The target is a Sel1 repeat family protein from Plectus sambesii, possibly a single domain of it. Its binding site is mostly helical, combining nonpolar side chains such as methionine and leucine with glutamines, asparagines and glutamates. The binder is a nanobody with three binding loops, CDR1 to CDR3, numbered sequentially along the chain rather than by an antibody scheme. Every structure and binding effect described here is computed, not measured.

Target sequence: MYGMGKGVPQSDEEAVKWSRKAAEQGYAEAQFIMGMMYQEGKGVPQSDEEAVKWYKKAAGQGLAEAQANLGVMYQNGQGVPRSDEEAVKWYKKAAGQGLAEAQAYLALINMEKPGDQ

Starting nanobody: DVQLVESGGGLVQPGGSLRLSCAASGDISSSRGVGWYRQAPGKQRELVATIARGGGTKYADSVKGRFTISRDNAKNTVYLQMNSLRPEDTAVYYCNAILTSRGRFLKFYWGQGTLVTVSS

Computed backbone of the complex, before any changes:
């Protein structure tokens, strides 16, 4: 995950420093890590809005895991206005790359539509 | 956290049947969905069947009419009844559960898998 030399960060804050540097240079996996760290509040103050910003960058570069997580953010309205339509678009991209989690999310969102309860 | 343990795999002739079981260590009755995936050698893991919290089911086209997913909440167990098995159903079968963590995001849990071999 840290991908930058062989050093091991001593804390979540150090991990964020390393990941941010790589993410700012455009590395999609580092951008995805930054998204997760903000979503969990790990090494940074928790922020769904910041998580979405980083997930969008990684998802825009085609990282399937970021596409799936961005879909979840839209489905739940976390850091963006809630939108099942946007969630499905991102789930389809990740599932099209073979990501099992996205296949499940796509299948389940269609079965949990309003009125199907 | 939840642990999932699959069982019921084995060697079976084409046209035969198997019933897979997935026992969960934690309560999965409130999960968003539980399901079965499979992975054949050299291929990506693919969705086989899923059952949503409300009872709705979805199947891969390749197994429709032959496989049935079900759950038994009293036993905290998910089943996959596999009938009319074909050699192309040969794969490691994985159970999964999708739970909401802290009310905010989904967590995806996998079992370790059970091998199904369909061979003449």
């Amino acid at each position: 995950m840290y991908g930058m030399g062989k050093g091991v960060p001593q804390s979540d804050e150090e991990a964020v420093k390393w990941s941010r540097k790589a993410a700012e240079q455009g590395y999609a996996e580092a951008q995805f890590i930054m998204g997760m760290m903000y979503q969990e509040g790990k090494g940074v103050p928790q922020s769904d809005e910041e998580a979405v910003k980083w997930y969008k960058k990684a998802a825009g570069q085609g990282l399937a895991e970021a596409q799936a997580n961005l879909g979840v953010m839209y489905q739940n309205g976390q850091g963006v206005p809630r939108s099942d339509e946007e969630a499905v678009k991102w789930y389809k991209k990740a599932a099209g790359q073979g990501l099992a989690e996205a296949q499940a999310y796509l299948a389940l969102i269609n079965m949990e539509k309003p009125g199907d309860q | 956290d939840v642990q999932l343990v699959e069982s019921g795999g084995g060697l079976v002739q084409p046209g035969g049947s198997l019933r897979l079981s997935c026992a969960a260590s934690g309560d999965i009755s409130s999960s968003r969905g539980v399901g079965w995936y499979r992975q054949a050698p050299g291929k990506q893991r693919e969705l086989v069947a899923t059952i949503a919290r409300g009872g709705g089911t979805k199947y891969a086209d390749s197994v429709k009419g032959r496989f049935t997913i079900s759950r038994d909440n009293a036993k905290n167990t998910v089943y996959l009844q596999m009938n009319s098995l074909r050699p192309e159903d040969t794969a490691v079968y994985y159970c999964n559960a999708i739970l909401t963590s802290r009310g905010r995001f989904l967590k995806f849990y996998w079992g370790q898998g059970t091998l199904v071999t369909v061979s003449s």

Each variant is built on, and compared with, the best design so far, called the current lead. Substitutions are always in the binder.

What happens with asparagine in place of Gly56 in CDR2, and glycine in place of Arg104 and valine in place of Phe108 in CDR3? Predicted binding is much stronger, and this variant becomes the current lead. Asn56 hydrogen-bonds to the backbone of target Met111, which glycine only grazed. Position 104 gives up a salt bridge to target Asp48, and its backbone hydrogen bond moves from target Gln78 to Asn76. Val108 keeps phenylalanine's partners. Smaller side chains may let CDR3 settle better, though no substitution is tested alone.

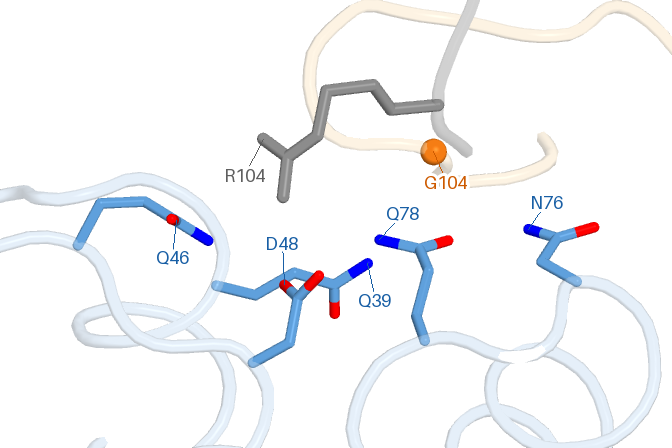
Glycine in place of Arg104 near target Asp48, Asn76 and Gln78, with old side chains gray, new ones orange and target residues blue. Here and below, any dashes link polar atoms that lie close in one sampled model; the description keeps to bonds found in a majority of the models.

How does the binder fare with glycine in place of Arg32 in CDR1, leucine in place of both Gly104 and Phe105, and isoleucine in place of Val108? The predicted loss is large, and no reliable bound structure emerges. In the lead, Arg32 forms a salt bridge with target Glu112, and Phe105 rests against target Met36, Gln39 and Glu40. Removing that charge and ring together may be too costly.

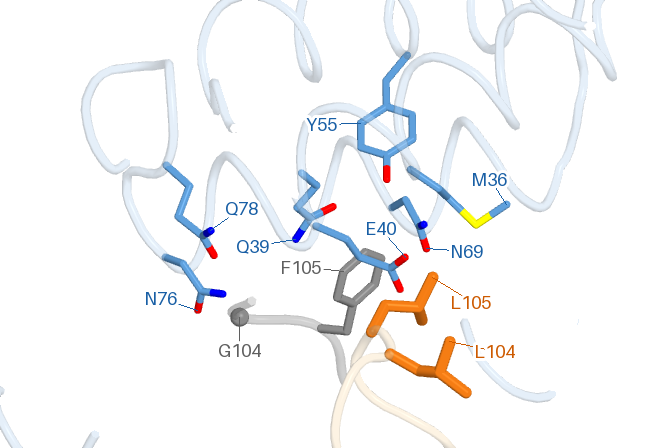
Leucines at 104 and 105, laid onto the earlier pose, near target Met36, Gln39, Glu40 and Asn76.

What about histidine in place of both Arg32 and Gly104, with arginine in place of Thr50 in CDR2? The modelled interaction gets far weaker, again without a dependable pose. Histidine, shorter and mostly uncharged, is probably a poor partner for target Glu112, while a long arginine may not fit where Thr50 meets target Met111.

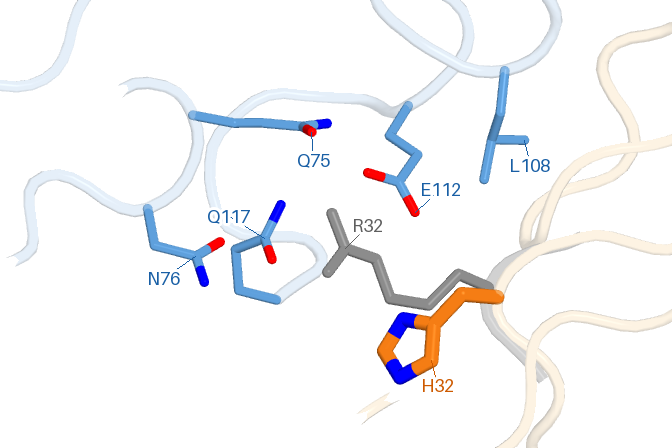
Histidine in place of Arg32, laid onto the earlier pose, near target Leu108, Glu112 and Gln117.

What follows from alanine in place of Gly33, asparagine in place of Gly54, and glutamate in place of both Lys58 and Thr100? The result is a predicted gain, and all four are carried forward. Asn54 adds a second hydrogen bond to the backbone of target Met111. Glu58 touches target Ala107 as well as lysine's partner, Met111. Ala33 only brushes the target, and position 100 still makes no lasting contact. The closer grip of CDR2 around Met111 is a plausible cause.

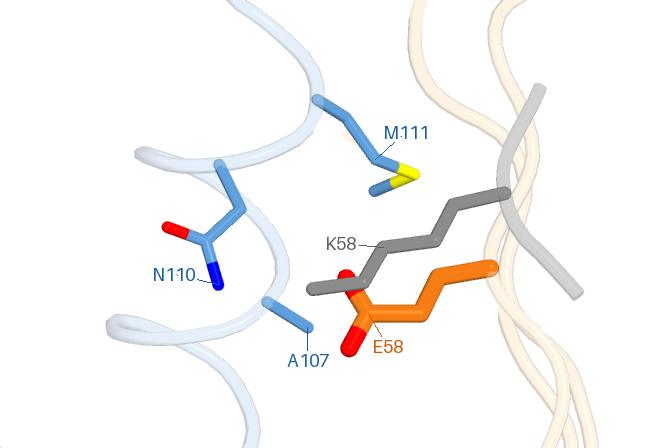
Glutamate in place of Lys58, beside target Ala107, Asn110 and Met111.

What is the effect of glycine in place of Ser30, tyrosine in place of Leu99 and serine in place of Gly103? Predicted binding is weaker. Positions 30 and 99 make no steady contact before or after. The backbone at 103 keeps its hydrogen bond to target Gln78 but loses the one to Gln39, and Phe105 shifts from target Met36 and Glu40 toward Val72. This rearrangement of CDR3 may contribute.

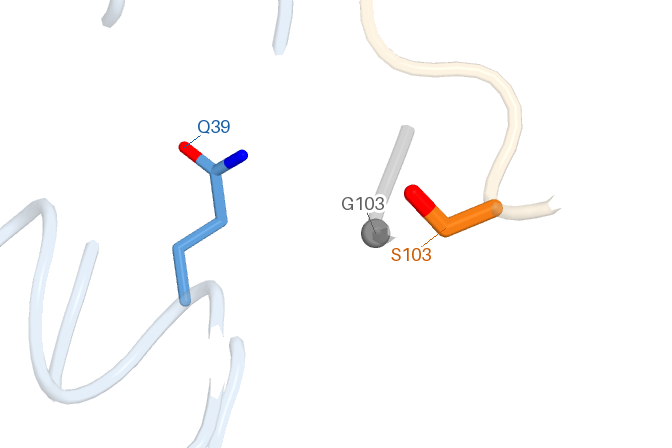
Serine in place of Gly103, beside target Gln39.

How does a variant do with glutamate in place of Arg32, aspartate in place of Asn54, isoleucine in place of Thr57 and leucine in place of Phe105? It is predicted to be very harmful. Reversing the charge at 32 ends the salt bridge with target Glu112. Both CDR2 hydrogen bonds to target Met111 disappear, as does the light touch from position 57, and Leu105 no longer reaches target Met36. The damage spans all three loops.

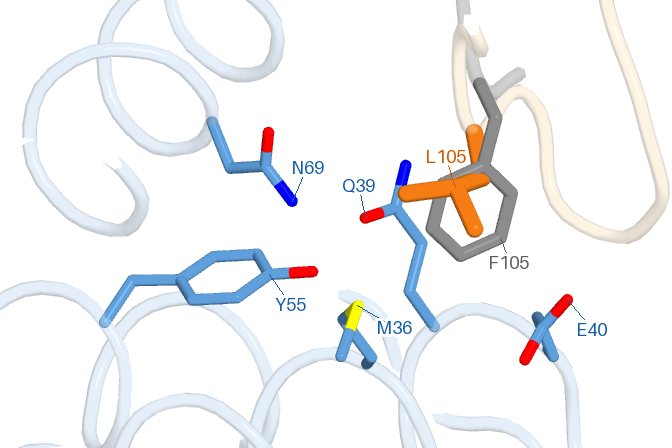
Leucine in place of Phe105, near target Met36, Gln39 and Glu40.

And leucine in place of Ile51, proline in place of Glu58 and alanine in place of Leu106? These bring a large predicted loss, with no trustworthy pose. Ile51 scarcely meets the target, but Leu106 lies against target Val72 and Tyr105, a nonpolar patch that alanine is probably too small to cover. Proline may also distort the strand facing target Ala107 and Met111.

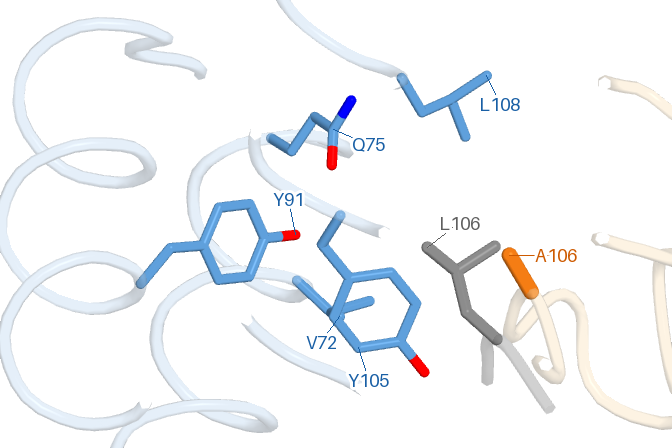
Alanine in place of Leu106, near target Val72, Tyr105 and Leu108.

What comes of valine in place of Ile28, threonine in place of Val34 and serine in place of Gly103? Predicted binding is about the same, so the current lead stays. The two CDR1 positions have no regular target partner either way. Position 103 again loses its bond to target Gln39, and Phe105 trades target Met36 and Glu40 for Asn69, Val72 and Met73. The new packing may offset the old, so such a shift need not be costly.

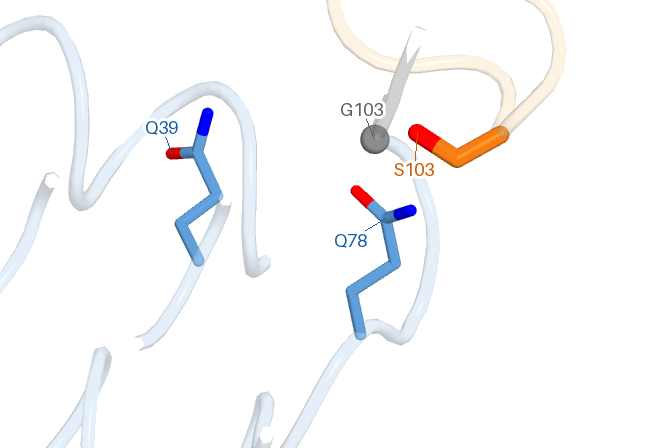
Serine in place of Gly103, with target Gln39 and Gln78.

Now consider serine in place of Gly104, tryptophan in place of Phe105 and isoleucine in place of Val108: what happens? The modelled interaction gets weaker. Ser104 keeps the backbone bond to target Asn76, and Ile108 keeps valine's partners. The larger ring leaves target Met36 and Glu40 for Asn69, Val72 and Met73, while binder Ile98 loses target Tyr105. The previous variant tolerates a similar ring shift, so that movement alone does not explain the loss.

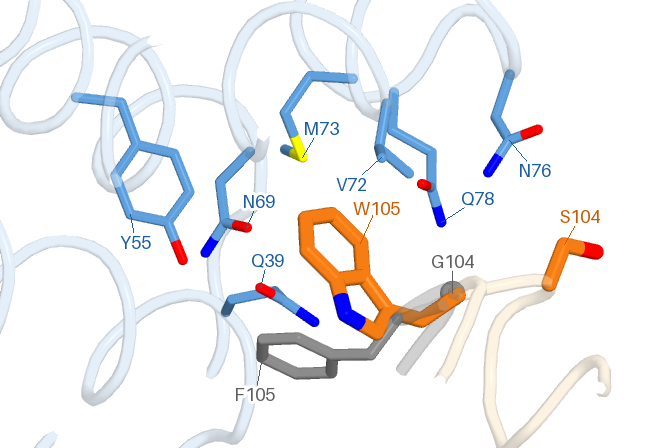
Tryptophan at 105 and serine at 104, near target Gln39, Asn69, Val72, Met73 and Asn76.

What do valine in place of Ile51, leucine in place of Asn96 and glutamate in place of Gly103 do? Predicted binding is far weaker. Positions 51 and 96 have only marginal contacts to lose. Glu103, however, forfeits the backbone hydrogen bonds to target Gln39 and Gln78, and Phe105 loses target Met36. A long, charged side chain probably suits this close approach poorly.

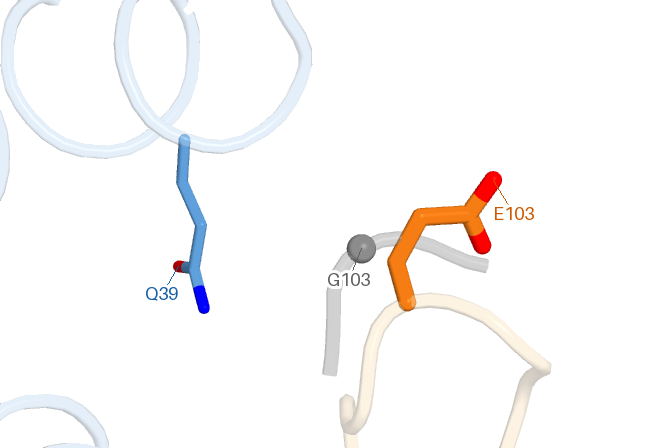
Glutamate in place of Gly103, beside target Gln39.

What results from leucine in place of Ala33, tyrosine in place of Ile51, phenylalanine in place of Ala52 and leucine in place of Phe105? There is a large predicted loss. Leu33 and Phe52 both gain packing on target Leu108, and Leu105 retains phenylalanine's partners. Meanwhile Arg32 loses target Leu108, and Thr50 and position 51 lose target Met111. The added bulk may displace its neighbors, but the contacts do not clearly account for so large a drop.

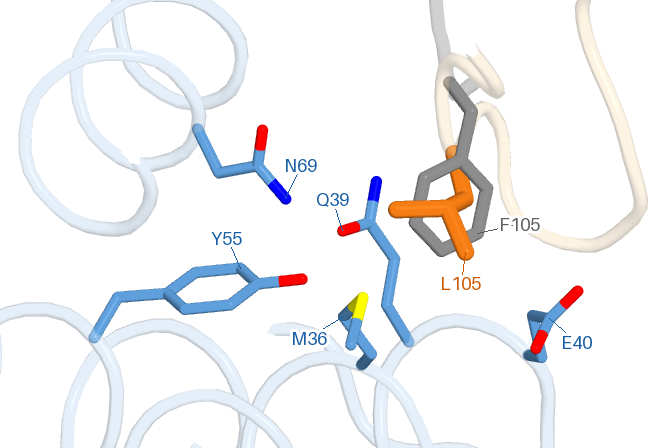
Leucine in place of Phe105, with target Met36, Gln39 and Glu40.

How does CDR3 respond to tyrosine in place of Leu99, glycine in place of Ser101, serine in place of Gly103 and proline in place of Lys107? The set is predicted to be helpful and becomes the current lead. Ser103 now keeps both backbone hydrogen bonds, adds one to the backbone of target Gln39 and packs against that residue. The other three make no steady contact. Since Tyr99 and Ser103 also appear together in a losing variant, Gly101 and Pro107 may shape the loop so that serine's hydroxyl finds a partner.

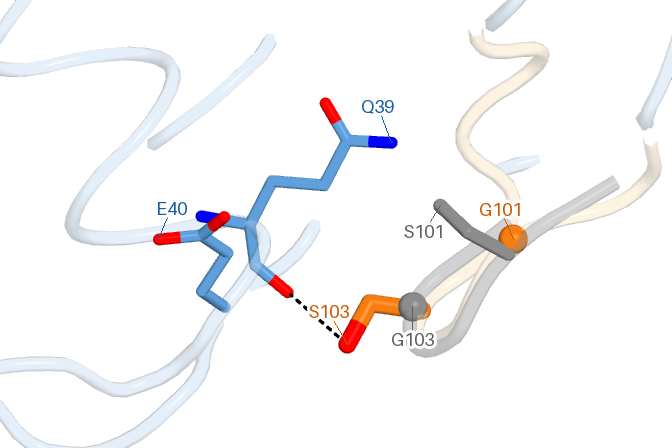
Serine in place of Gly103 and glycine in place of Ser101, near target Gln39 and Glu40.

What happens with phenylalanine in place of Arg32, valine in place of Ala52, tyrosine in place of Glu58 and leucine in place of Phe105? The modelled interaction gets much weaker. Phe32 keeps neither the salt bridge to target Glu112 nor the packing on Leu108. Tyr58 lacks the hydrogen bond that Glu58 makes to target Asn110 in this lead, and Leu105 holds only target Gln39. Val52 gains target Leu108, apparently too little to make up for these losses.

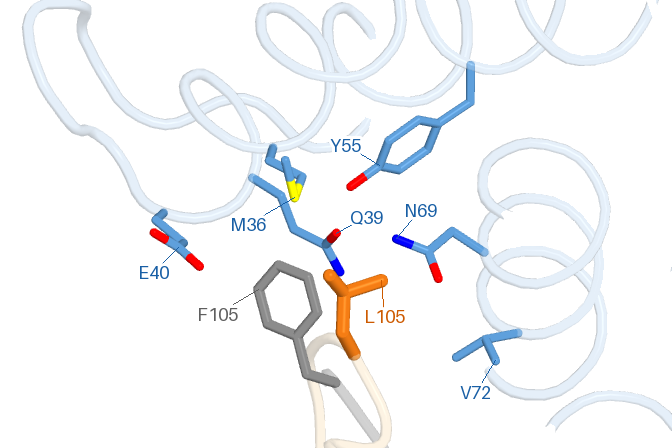
Leucine in place of Phe105, near target Met36, Gln39, Glu40 and Val72.

What about alanine in place of both Arg32 and Gly104, with tyrosine in place of Phe105? Predicted binding is much weaker. Ala32 still touches target Leu108 but cannot pair with Glu112. Ala104 swaps the hydrogen bond to target Asn76 for packing on Gln39 and Met73, and the new tyrosine only skims the surface. Even an added methyl and hydroxyl may be enough to unseat this turn.

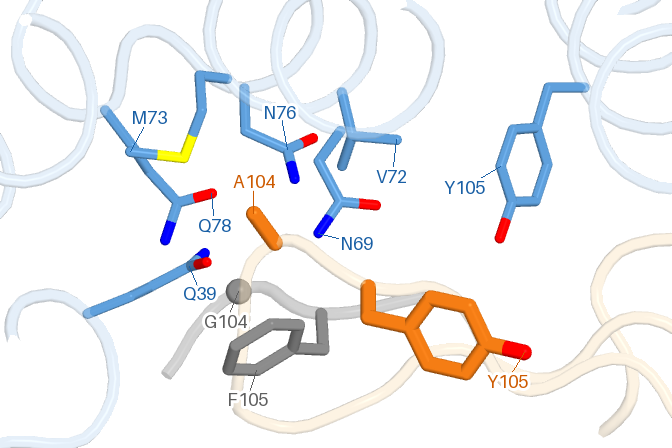
Alanine at 104 and tyrosine at 105, near target Gln39, Asn69, Met73 and Asn76.

Where do glycine in place of Ala33, threonine in place of Ile98 and isoleucine in place of Phe105 leave the design? They give a large predicted loss. Gly33 drops a faint contact with target Met111, and the smaller, polar Thr98 loses target Ala104. Ile105 leaves all three of phenylalanine's partners, suggesting that a branched side chain cannot stand in for the flat ring.

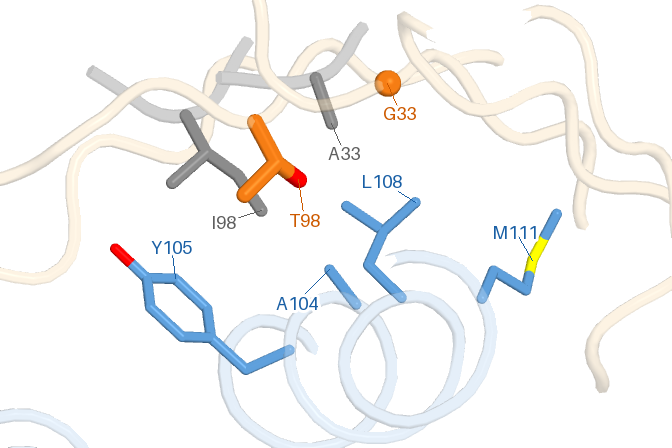
Threonine in place of Ile98 and glycine in place of Ala33, near target Ala104, Tyr105, Leu108 and Met111.

What is the outcome of valine in place of Ile98, glycine in place of Ser103, glutamate in place of Gly104 and tyrosine in place of Phe105? The combination is predicted to be very harmful. Val98 hardly reaches target Ala104 and Leu108, and Gly103 exchanges serine's contacts for one backbone bond to target Asn76. Glu104 sits near target Glu40, where like charges probably repel, and the tyrosine again makes almost no contact.

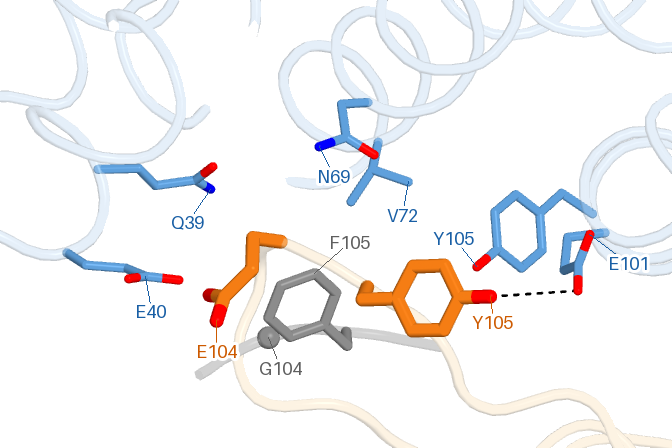
Glutamate at 104 and tyrosine at 105 near target Gln39 and Glu40, with the old binder laid onto the new pose.

The best design overall is the variant that brings in Tyr99, Gly101, Ser103 and Pro107, on top of the two earlier gains. Its modelled interface is confident, and its predicted binding is far stronger than the starting nanobody's.

Final sequence: DVQLVESGGGLVQPGGSLRLSCAASGDISSSRAVGWYRQAPGKQRELVATIARNGNTEYADSVKGRFTISRDNAKNTVYLQMNSLRPEDTAVYYCNAIYEGRSGFLPVYWGQGTLVTVSS

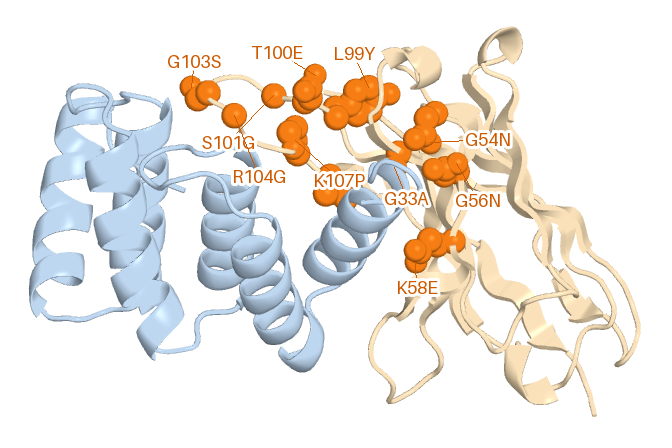
The final complex, with the target pale blue, the binder pale orange and side chains that differ from the start as orange spheres.

What does this target want from a binder? The substitutions all come in groups, so preferences at single positions are inferences. The predictions favor a long, positive side chain at 32, with arginine reaching target Glu112. Around target Met111, they favor small residues at 50 and 52, asparagines at 54 and 56 to bond with its backbone, and glutamate at 58 beside target Asn110.

In CDR3, they favor nonpolar Ile98, Leu106 and Val108 around target Tyr105, and a compact turn near target Gln39: serine at 103 when accompanied by Gly101 and Pro107, glycine at 104 and phenylalanine at 105. Framework residues Tyr37, Arg45, Leu47 and Trp110 hold the target stretch from Ala100 to Ala104, and no variant replaces them.

The predictions argue against removing the positive charge at 32, adding bulk at 50 to 52, shortening 98 or 106, and placing glutamate at 103 or 104. Every variant that replaces Gly104 or Phe105 is also predicted to bind more weakly.